Designing a minibinder for D,D-heptose 1,7-bisphosphate phosphatase

The target is D,D-heptose 1,7-bisphosphate phosphatase from Ferroplasma: MAGKRKAVFVDRDGTLNYDTGYTHKLSDLKIYDDIIPILKEYYDQNYIIIVVTNQSGIGREYYTVEDMEAFNNKLAEELMKYGVKIEEFFYCPHLPDQGCKCRKPGTGMIEEAAKKYNIDIKNSVVIGDRTSVDGTMARKLGIKFIKVHGYD

The starting design is a 71-residue minibinder: QPLSPEAREFKRLLRELKRVSERMLESGGDPALRREVRALMRQVVAAYMKAKPGADKKRFALRLQHRYLDR

In silico complex, binder last:
């Protein structure tokens, strides 16, 4: 098929959509205006857009995987209206202290996505709103980090 | 207009919570720092309620947990 792809690994809450705290309700979905043109530019240059998100609310049993998937599907549907396709949402459902490999700033979700989609990690980019989480994850991989917004 | 003593204490504790939470994340979740974050969260909630007695305690505590322990 194709050779290795470049990707945008983008955070969900606080980056794509406003973070309402354990965000999972469709009624809470509100997309940041400034992320859309950024993602569109990468998408139009044939970057694959992949969400990587910590979803500890699932591990805490505040909402289900099905609740998260419904929210993700609506978010992806809204972004598609702007010509931005989300290829897949990778998520970590674990509590912070469970010792998993997927939770950011760990790199497990990016490694899984790269294997699945044959991604050229070193020429890919991370986009997120938290330097200590998303930035650290990017630094561990030696790749570019683009900070948007700032809840810190 | 200067802040009330309750509001000043709340702001002081919140700054400390932010600082320790960042150190916890940088350490990869050091258990001692996580315990310190949890203790500071309890103090911040208590100070918040003194500064704003009518506020929704449970809602505020969940916001802190998400922002400083889980995100």
């Amino acid at each position: 098929m194709a050779g290795k792809r470049k990707a945008v690994f983008v955070d969900r809450d606080g980056t794509l959509n406003y973070d309402t705290g354990y965000t999972h309700k469709l009624s809470d979905l509100k997309i940041y205006d400034d992320i859309i043109p950024i993602l569109k530019e990468y998408y139009d240059q044939n970057y694959i857009i992949i969400v990587v998100t910590n979803q500890s609310g699932i591990g805490r049993e505040y909402y289900t995987v099905e609740d998260m998937e419904a929210f993700n599907n609506k978010l992806a549907e809204e972004l598609m209206k702007y010509g931005v396709k989300i290829e897949e949402f990778f998520y970590c459902p674990h509590l912070p202290d469970q010792g998993c490999k997927c939770r950011k700033p760990g790199t497990g979700m990016i490694e899984e996505a790269a294997k699945k989609y044959n991604i050229d990690i070193k020429n890919s980019v991370v986009i997120g709103d938290r330097t200590s989480v998303d930035g650290t994850m990017a630094r561990k991989l030696g790749i570019k980090f683009i900070k948007v917004h700032g809840y810190d | 207009q200067p802040l009330s003593p309750e509001a000043r204490e709340f702001k002081r504790l919140l700054r400390e919570l932010k600082r320790v939470s960042e150190r916890m994340l940088e350490s990869g979740g050091d258990p001692a720092l996580r315990r310190e974050v949890r203790a500071l969260m309890r103090q911040v909630v208590a100070a918040y309620m003194k500064a704003k007695p009518g506020a929704d305690k449970k809602r505020f505590a969940l916001r802190l947990q998400h922002r400083y322990l889980d995100r």

All structures and binding effects here are model predictions, so experiments could tell a different story.

The first design changes the binder by Leu69Tyr, and predicted binding improves. Leu69, in the binder's third helix, only grazes the target's Pro96 and Arg103. Tyrosine rests against Pro96, and its backbone forms a hydrogen bond with Arg103. Aromatic rings often sit well against proline rings, which may explain the gain. Elsewhere, binder Glu26 meets target Ser132, and binder Gln65 gains a hydrogen bond to target Arg60. Tyr69 is carried forward.

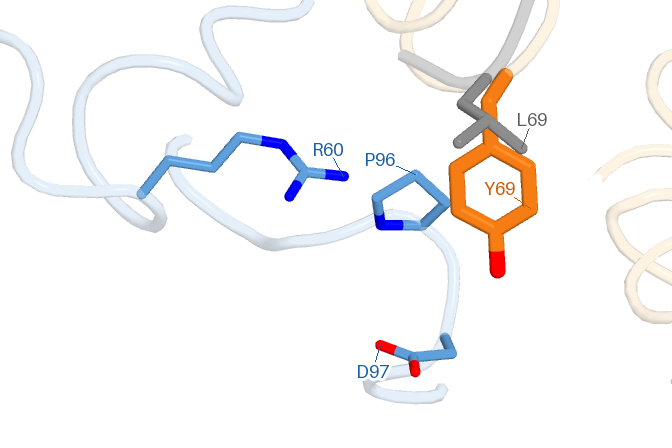
Leu69Tyr, with the old side chain in gray, the new one in orange, and the target's Arg60, Pro96 and Asp97 in blue. The close-ups each come from a single predicted structure, whose polar contacts are dashed; the text follows the consensus of the predictions, so the two can differ.

According to the structural model, Glu22Asp increases binding over the best design so far. Glu22, in the binder's first helix, lies against target Ser132. Aspartate keeps that contact, adds a hydrogen bond to the serine and forms a salt bridge with target Arg130. The charge is the same and the side chain is one carbon shorter, so the benefit probably comes from a better-placed carboxylate. Asp22 is kept.

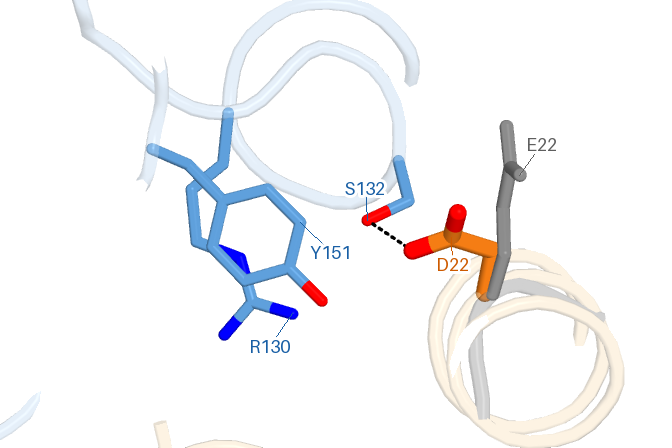
Glu22Asp beside the target's Arg130, Ser132 and Tyr151.

Arg67Trp is predicted to make the binder grip more tightly than the best design so far. At this third-helix position, both residues touch target Tyr151 and make a backbone hydrogen bond to target Arg130. The broad tryptophan ring also reaches target Asp19, and the binder's neighboring His66 now touches and hydrogen bonds to that aspartate. The closer fit around Asp19 seems to outweigh the loss of binder Asp22's salt bridge and of a hydrogen bond from binder Asp70 to target Ser56. Trp67 joins Tyr69 and Asp22 in the best design so far.

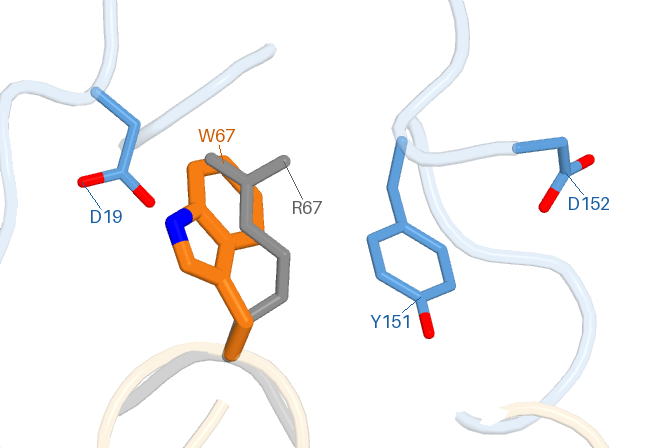
Arg67Trp with the target's Asp19, Tyr151 and Asp152.

When Asp22Met is introduced into the best design so far, modelled binding is greatly weakened. The binder's aspartate sits against target Ser132, whereas methionine lies against target Asp152, and binder Trp67 loses its backbone hydrogen bond to target Arg130. Together with the glutamate comparison, this suggests that the polar patch around Ser132 and Arg130 suits a short acid better than a longer side chain, especially a greasy one. Asp22 stays.

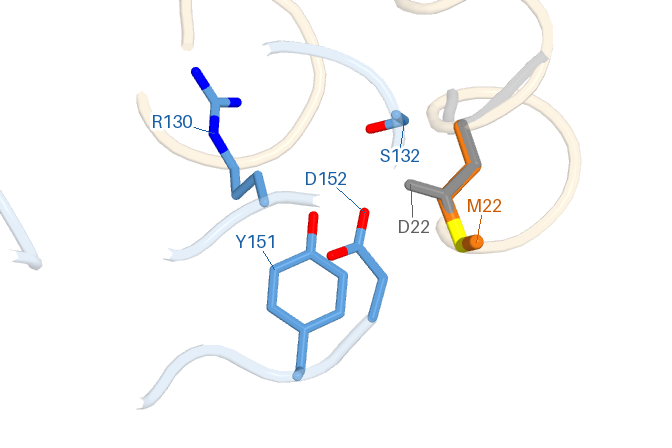
Asp22Met among the target's Arg130, Ser132, Tyr151 and Asp152.

The next design carries Asp70Leu, and what follows is a severe drop in predicted binding. Asp70, at the end of the binder's third helix, nestles against the target's Tyr22, Ser56 and Arg60. It hydrogen bonds to Tyr22, forms a salt bridge with Arg60 and bonds through its backbone to target Arg103. Leucine has a similar branched shape, but its side chain has no charge and cannot hydrogen bond, which is the likely problem. The model cannot place this variant reliably, so its contacts are unknown. The mutation is dropped.

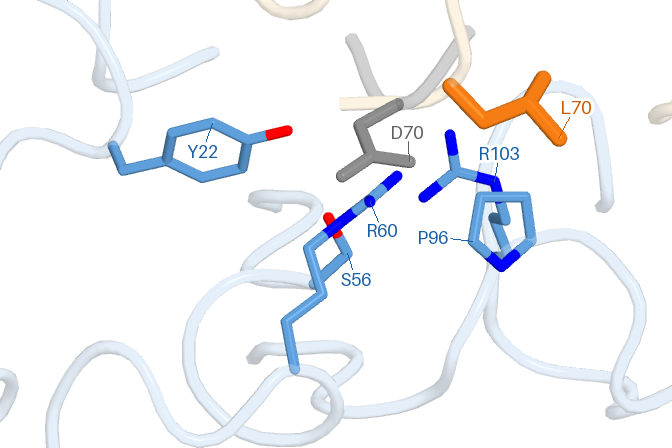
Asp70Leu with the target's Tyr22, Ser56, Arg60, Pro96 and Arg103.

According to the model, Tyr69Leu decreases binding. Restoring the binder's original leucine preserves the backbone hydrogen bond to target Arg103 but gives up the contact with target Pro96. That points to the ring's fit against proline as the source of tyrosine's advantage, and Tyr69 remains.

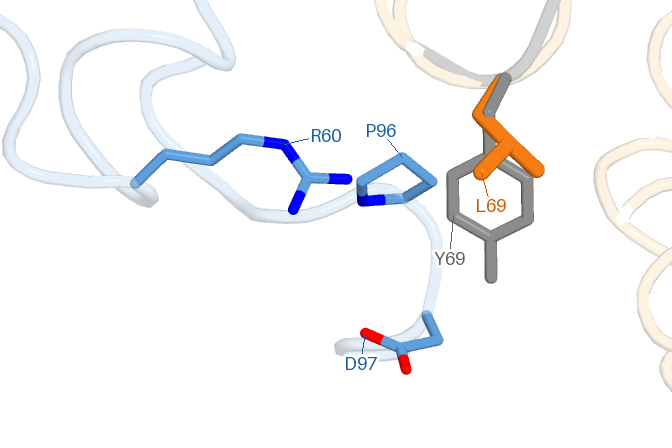
Tyr69Leu near the target's Arg60, Pro96 and Asp97.

His66Leu is expected to leave the binder far less able to bind than the best design so far. His66, in the binder's third helix, fits against a target loop at Asp19, Gly21 and Tyr22, with hydrogen bonds to both Asp19 and Tyr22. Leucine still touches Gly21 and Tyr22 but loses those bonds and all contact with Asp19. Filling the space is apparently not enough where the target offers polar partners. The binder keeps His66.

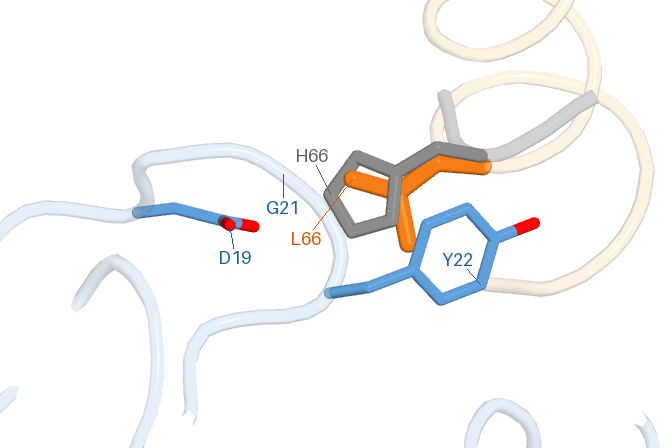
His66Leu beside the target's Asp19, Gly21 and Tyr22.

When Gln65Asp is introduced into the best design so far, predicted binding declines steeply. From the third helix, the binder's glutamine hydrogen bonds to the target's Tyr22, Arg60 and Tyr62 and leans on Arg60. Aspartate trades all of this for a salt bridge with Arg60. Glutamine is longer and can both donate and accept hydrogen bonds, which probably serves this cluster better than an opposite charge does. Gln65 is retained.

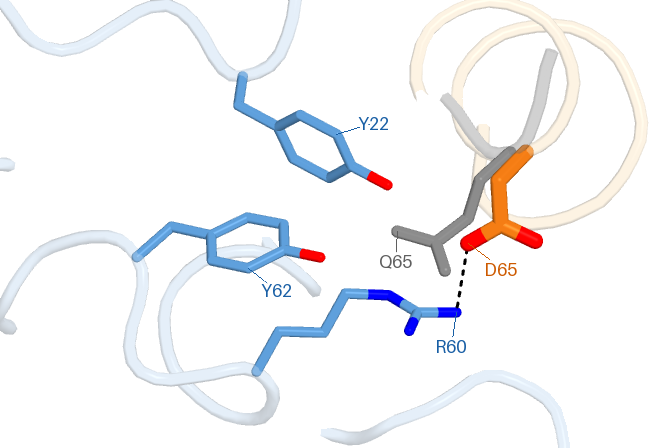
Gln65Asp with the target's Tyr22, Arg60 and Tyr62.

The binder is next changed by Lys18Tyr, and computed binding is impaired. Lys18, in the binder's first helix, only brushes the target's Tyr151 and Asp152, while tyrosine settles against Tyr151. Binder Asp22 and Asp70 regain polar contacts, but binder Trp67 leaves target Asp19, binder Tyr69 loses its backbone bond to target Arg103, and binder Arg71 no longer rests on target Arg130. The new aromatic contact may come at the cost of how the third helix sits. Lys18 stays.

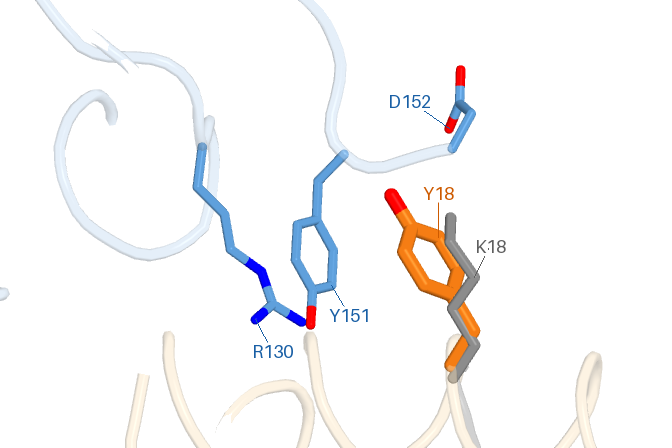
Lys18Tyr near the target's Arg130, Tyr151 and Asp152.

According to the structural model, Arg71His leaves binding about the same. Arg71, the binder's C-terminal residue, forms salt bridges with the target's Asp11, Asp19 and Asp129 and hydrogen bonds to the backbone of target Asp13. It also presses against the like-charged target Arg130. Histidine gives up the acidic partners, still touches Arg130 and makes a backbone hydrogen bond to target Asn54. Among other shifts, binder Ser21 and Asp22 gain polar contacts with Arg130. These gains and reduced repulsion may offset the lost salt bridges. With no clear advantage, the mutation is not adopted.

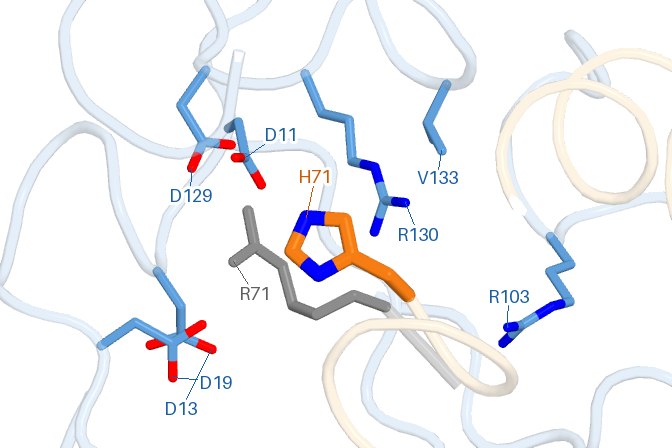
Arg71His among target residues including Asp11, Asp13, Asp19, Asp129 and Arg130.

Tyr68Leu is predicted to make a much weaker binder than the best design so far. Tyr68, in the binder's third helix, has only glancing contact with target Tyr151, and leucine makes a backbone hydrogen bond to target Arg130. Some contacts appear elsewhere, but binder Gln65 loses its hydrogen bonds to target Arg60 and Tyr62, and binder Leu25 parts from target Val133. The contacts at position 68 do not explain so large a drop, though the ring may help hold the binder's helices in position. Tyr68 is kept.

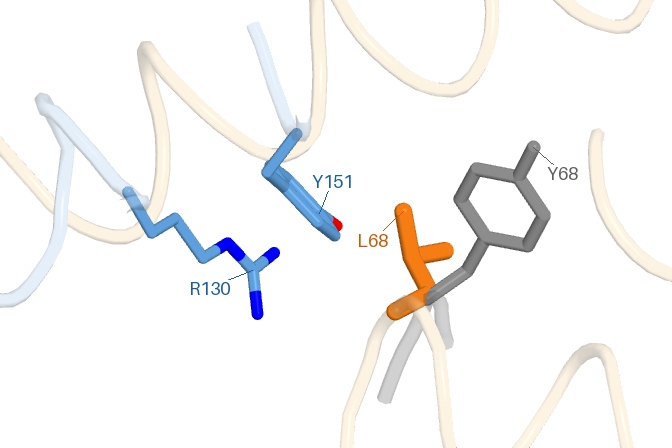
Tyr68Leu with the target's Arg130 and Tyr151.

When Asp70Tyr is introduced into the best design so far, predicted binding is sharply weakened. No dependable bound structure emerges, so any explanation rests on what is removed. Tyrosine can hydrogen bond, but it cannot replace the binder aspartate's salt bridge to target Arg60, and its ring may crowd the target's Tyr22 and Ser56. Asp70 stays.

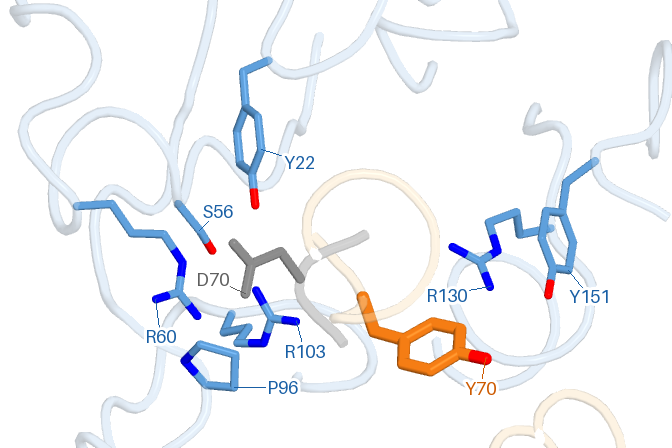
Asp70Tyr laid onto the earlier design's pose, with target residues including Tyr22, Ser56, Arg60 and Arg103.

Another design carries Glu26Leu, and a large loss of modelled binding follows. Glu26, in the binder's first helix, touches target Thr136 and forms a salt bridge with target Arg139. Leucine merely skims the target's Ser132 and Thr136. It seems to sacrifice a charge pairing without finding a hydrophobic surface in return, and new hydrogen bonds from binder Arg34 and Asp70 do not make up the difference. Glu26 remains.

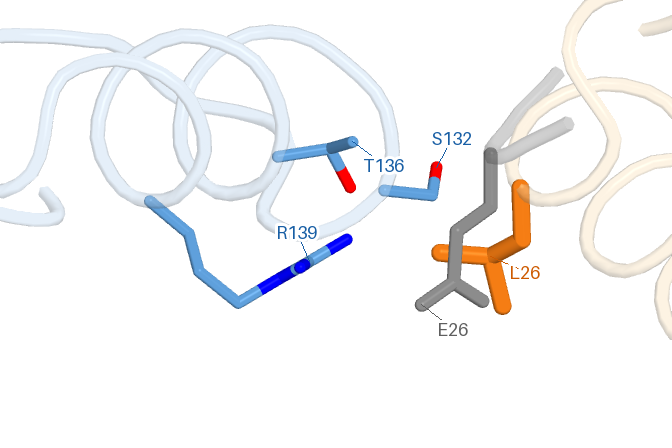
Glu26Leu beside the target's Ser132, Thr136 and Arg139.

According to the model, Asp70Trp greatly decreases binding. As with leucine and tyrosine here, the binder's placement is too uncertain to read new contacts from. These replacements differ in size, yet all remove the carboxylate that engages the target's Tyr22 and Arg60, which suggests that this group is what the site needs. Asp70 is retained.

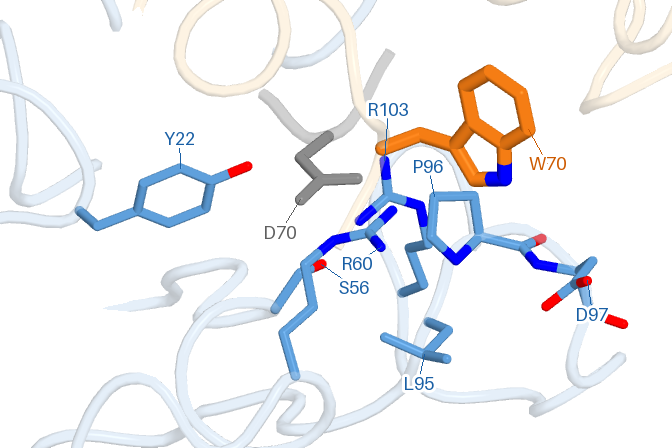
Asp70Trp laid onto the earlier design's pose, with target residues including Tyr22, Ser56, Arg60 and Pro96.

Leu25Ala is predicted to bind more strongly than the best design so far. Leu25, in the binder's first helix, lies against target Val133, while alanine touches target Ser132. Target Arg130 changes partners too: it gains a hydrogen bond from binder Ser21 and a salt bridge from binder Asp22, loses its bond to the backbone of binder Trp67, and is no longer close to the positive charge of binder Arg71. The smaller side chain may give the first helix room to engage Arg130. Ala25 is carried forward.

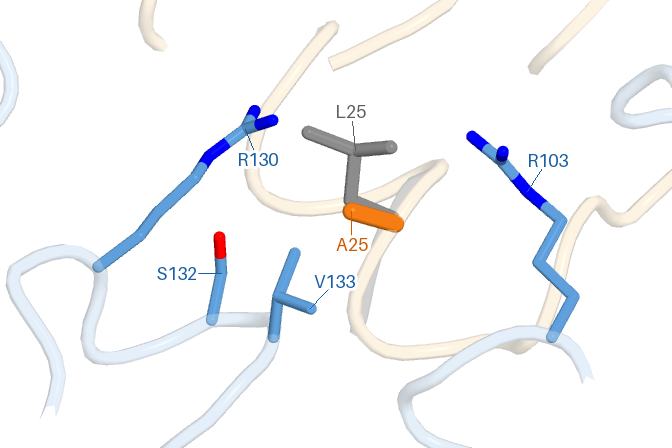
Leu25Ala with the target's Arg103, Arg130, Ser132 and Val133.

When Ser21Met is introduced into the best design so far, computed binding declines sharply. In the first helix, the binder's serine hydrogen bonds to target Arg130, whereas methionine hardly makes contact with it. New backbone hydrogen bonds from binder Asp70 and Arg71 do not compensate. A small hydroxyl group probably suits this charged neighbor better than a long nonpolar chain, and Ser21 stays.

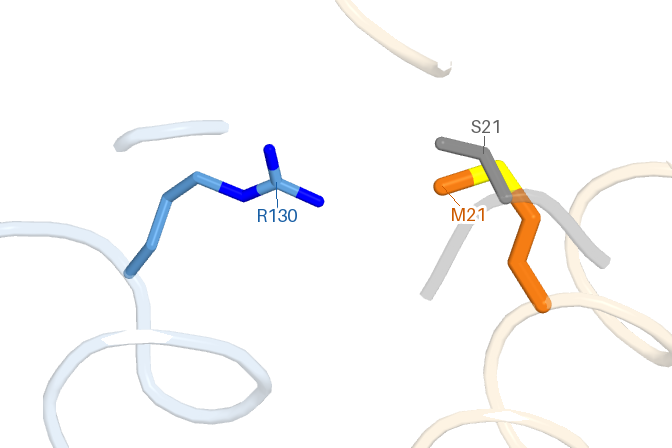
Ser21Met next to the target's Arg130.

The best design overall is Glu22Asp/Leu25Ala/Arg67Trp/Leu69Tyr. It is predicted to bind far better than the starting design, and its interface is modelled with confidence.

Its sequence is: QPLSPEAREFKRLLRELKRVSDRMAESGGDPALRREVRALMRQVVAAYMKAKPGADKKRFALRLQHWYYDR

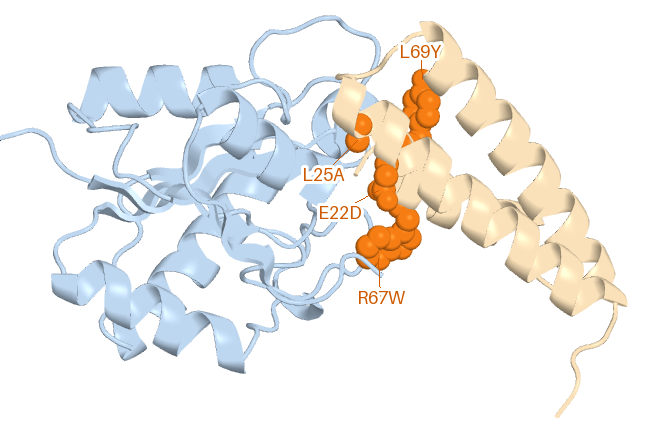
The whole complex, with the target in pale blue, the binder in pale orange and the Glu22Asp/Leu25Ala/Arg67Trp/Leu69Tyr side chains as orange spheres.

Against this target, the predictions favor a binder whose third helix offers well-matched polar groups alongside aromatic rings. Binder position 70 calls for an acid facing target Arg60 and Tyr22, position 65 for a glutamine reaching target Tyr22 and Tyr62, and position 66 for a histidine bonding to target Asp19 and Tyr22. The rings belong at binder position 67, where tryptophan spans target Asp19 and Tyr151, and at 69, where tyrosine lies on target Pro96. Binder Tyr68 is worth keeping despite its slight direct contact, while position 71 accepts either arginine or histidine.

On the binder's first helix, the predictions favor small side chains near target Arg130 and Ser132: serine at 21, aspartate at 22 and alanine at 25, flanked by lysine at 18 and glutamate at 26. They argue against hydrophobic replacements at binder positions 21, 22, 26, 66 and 70, and against gaining a local contact, as tyrosine at 18 or aspartate at 65 does, at the expense of the surrounding network.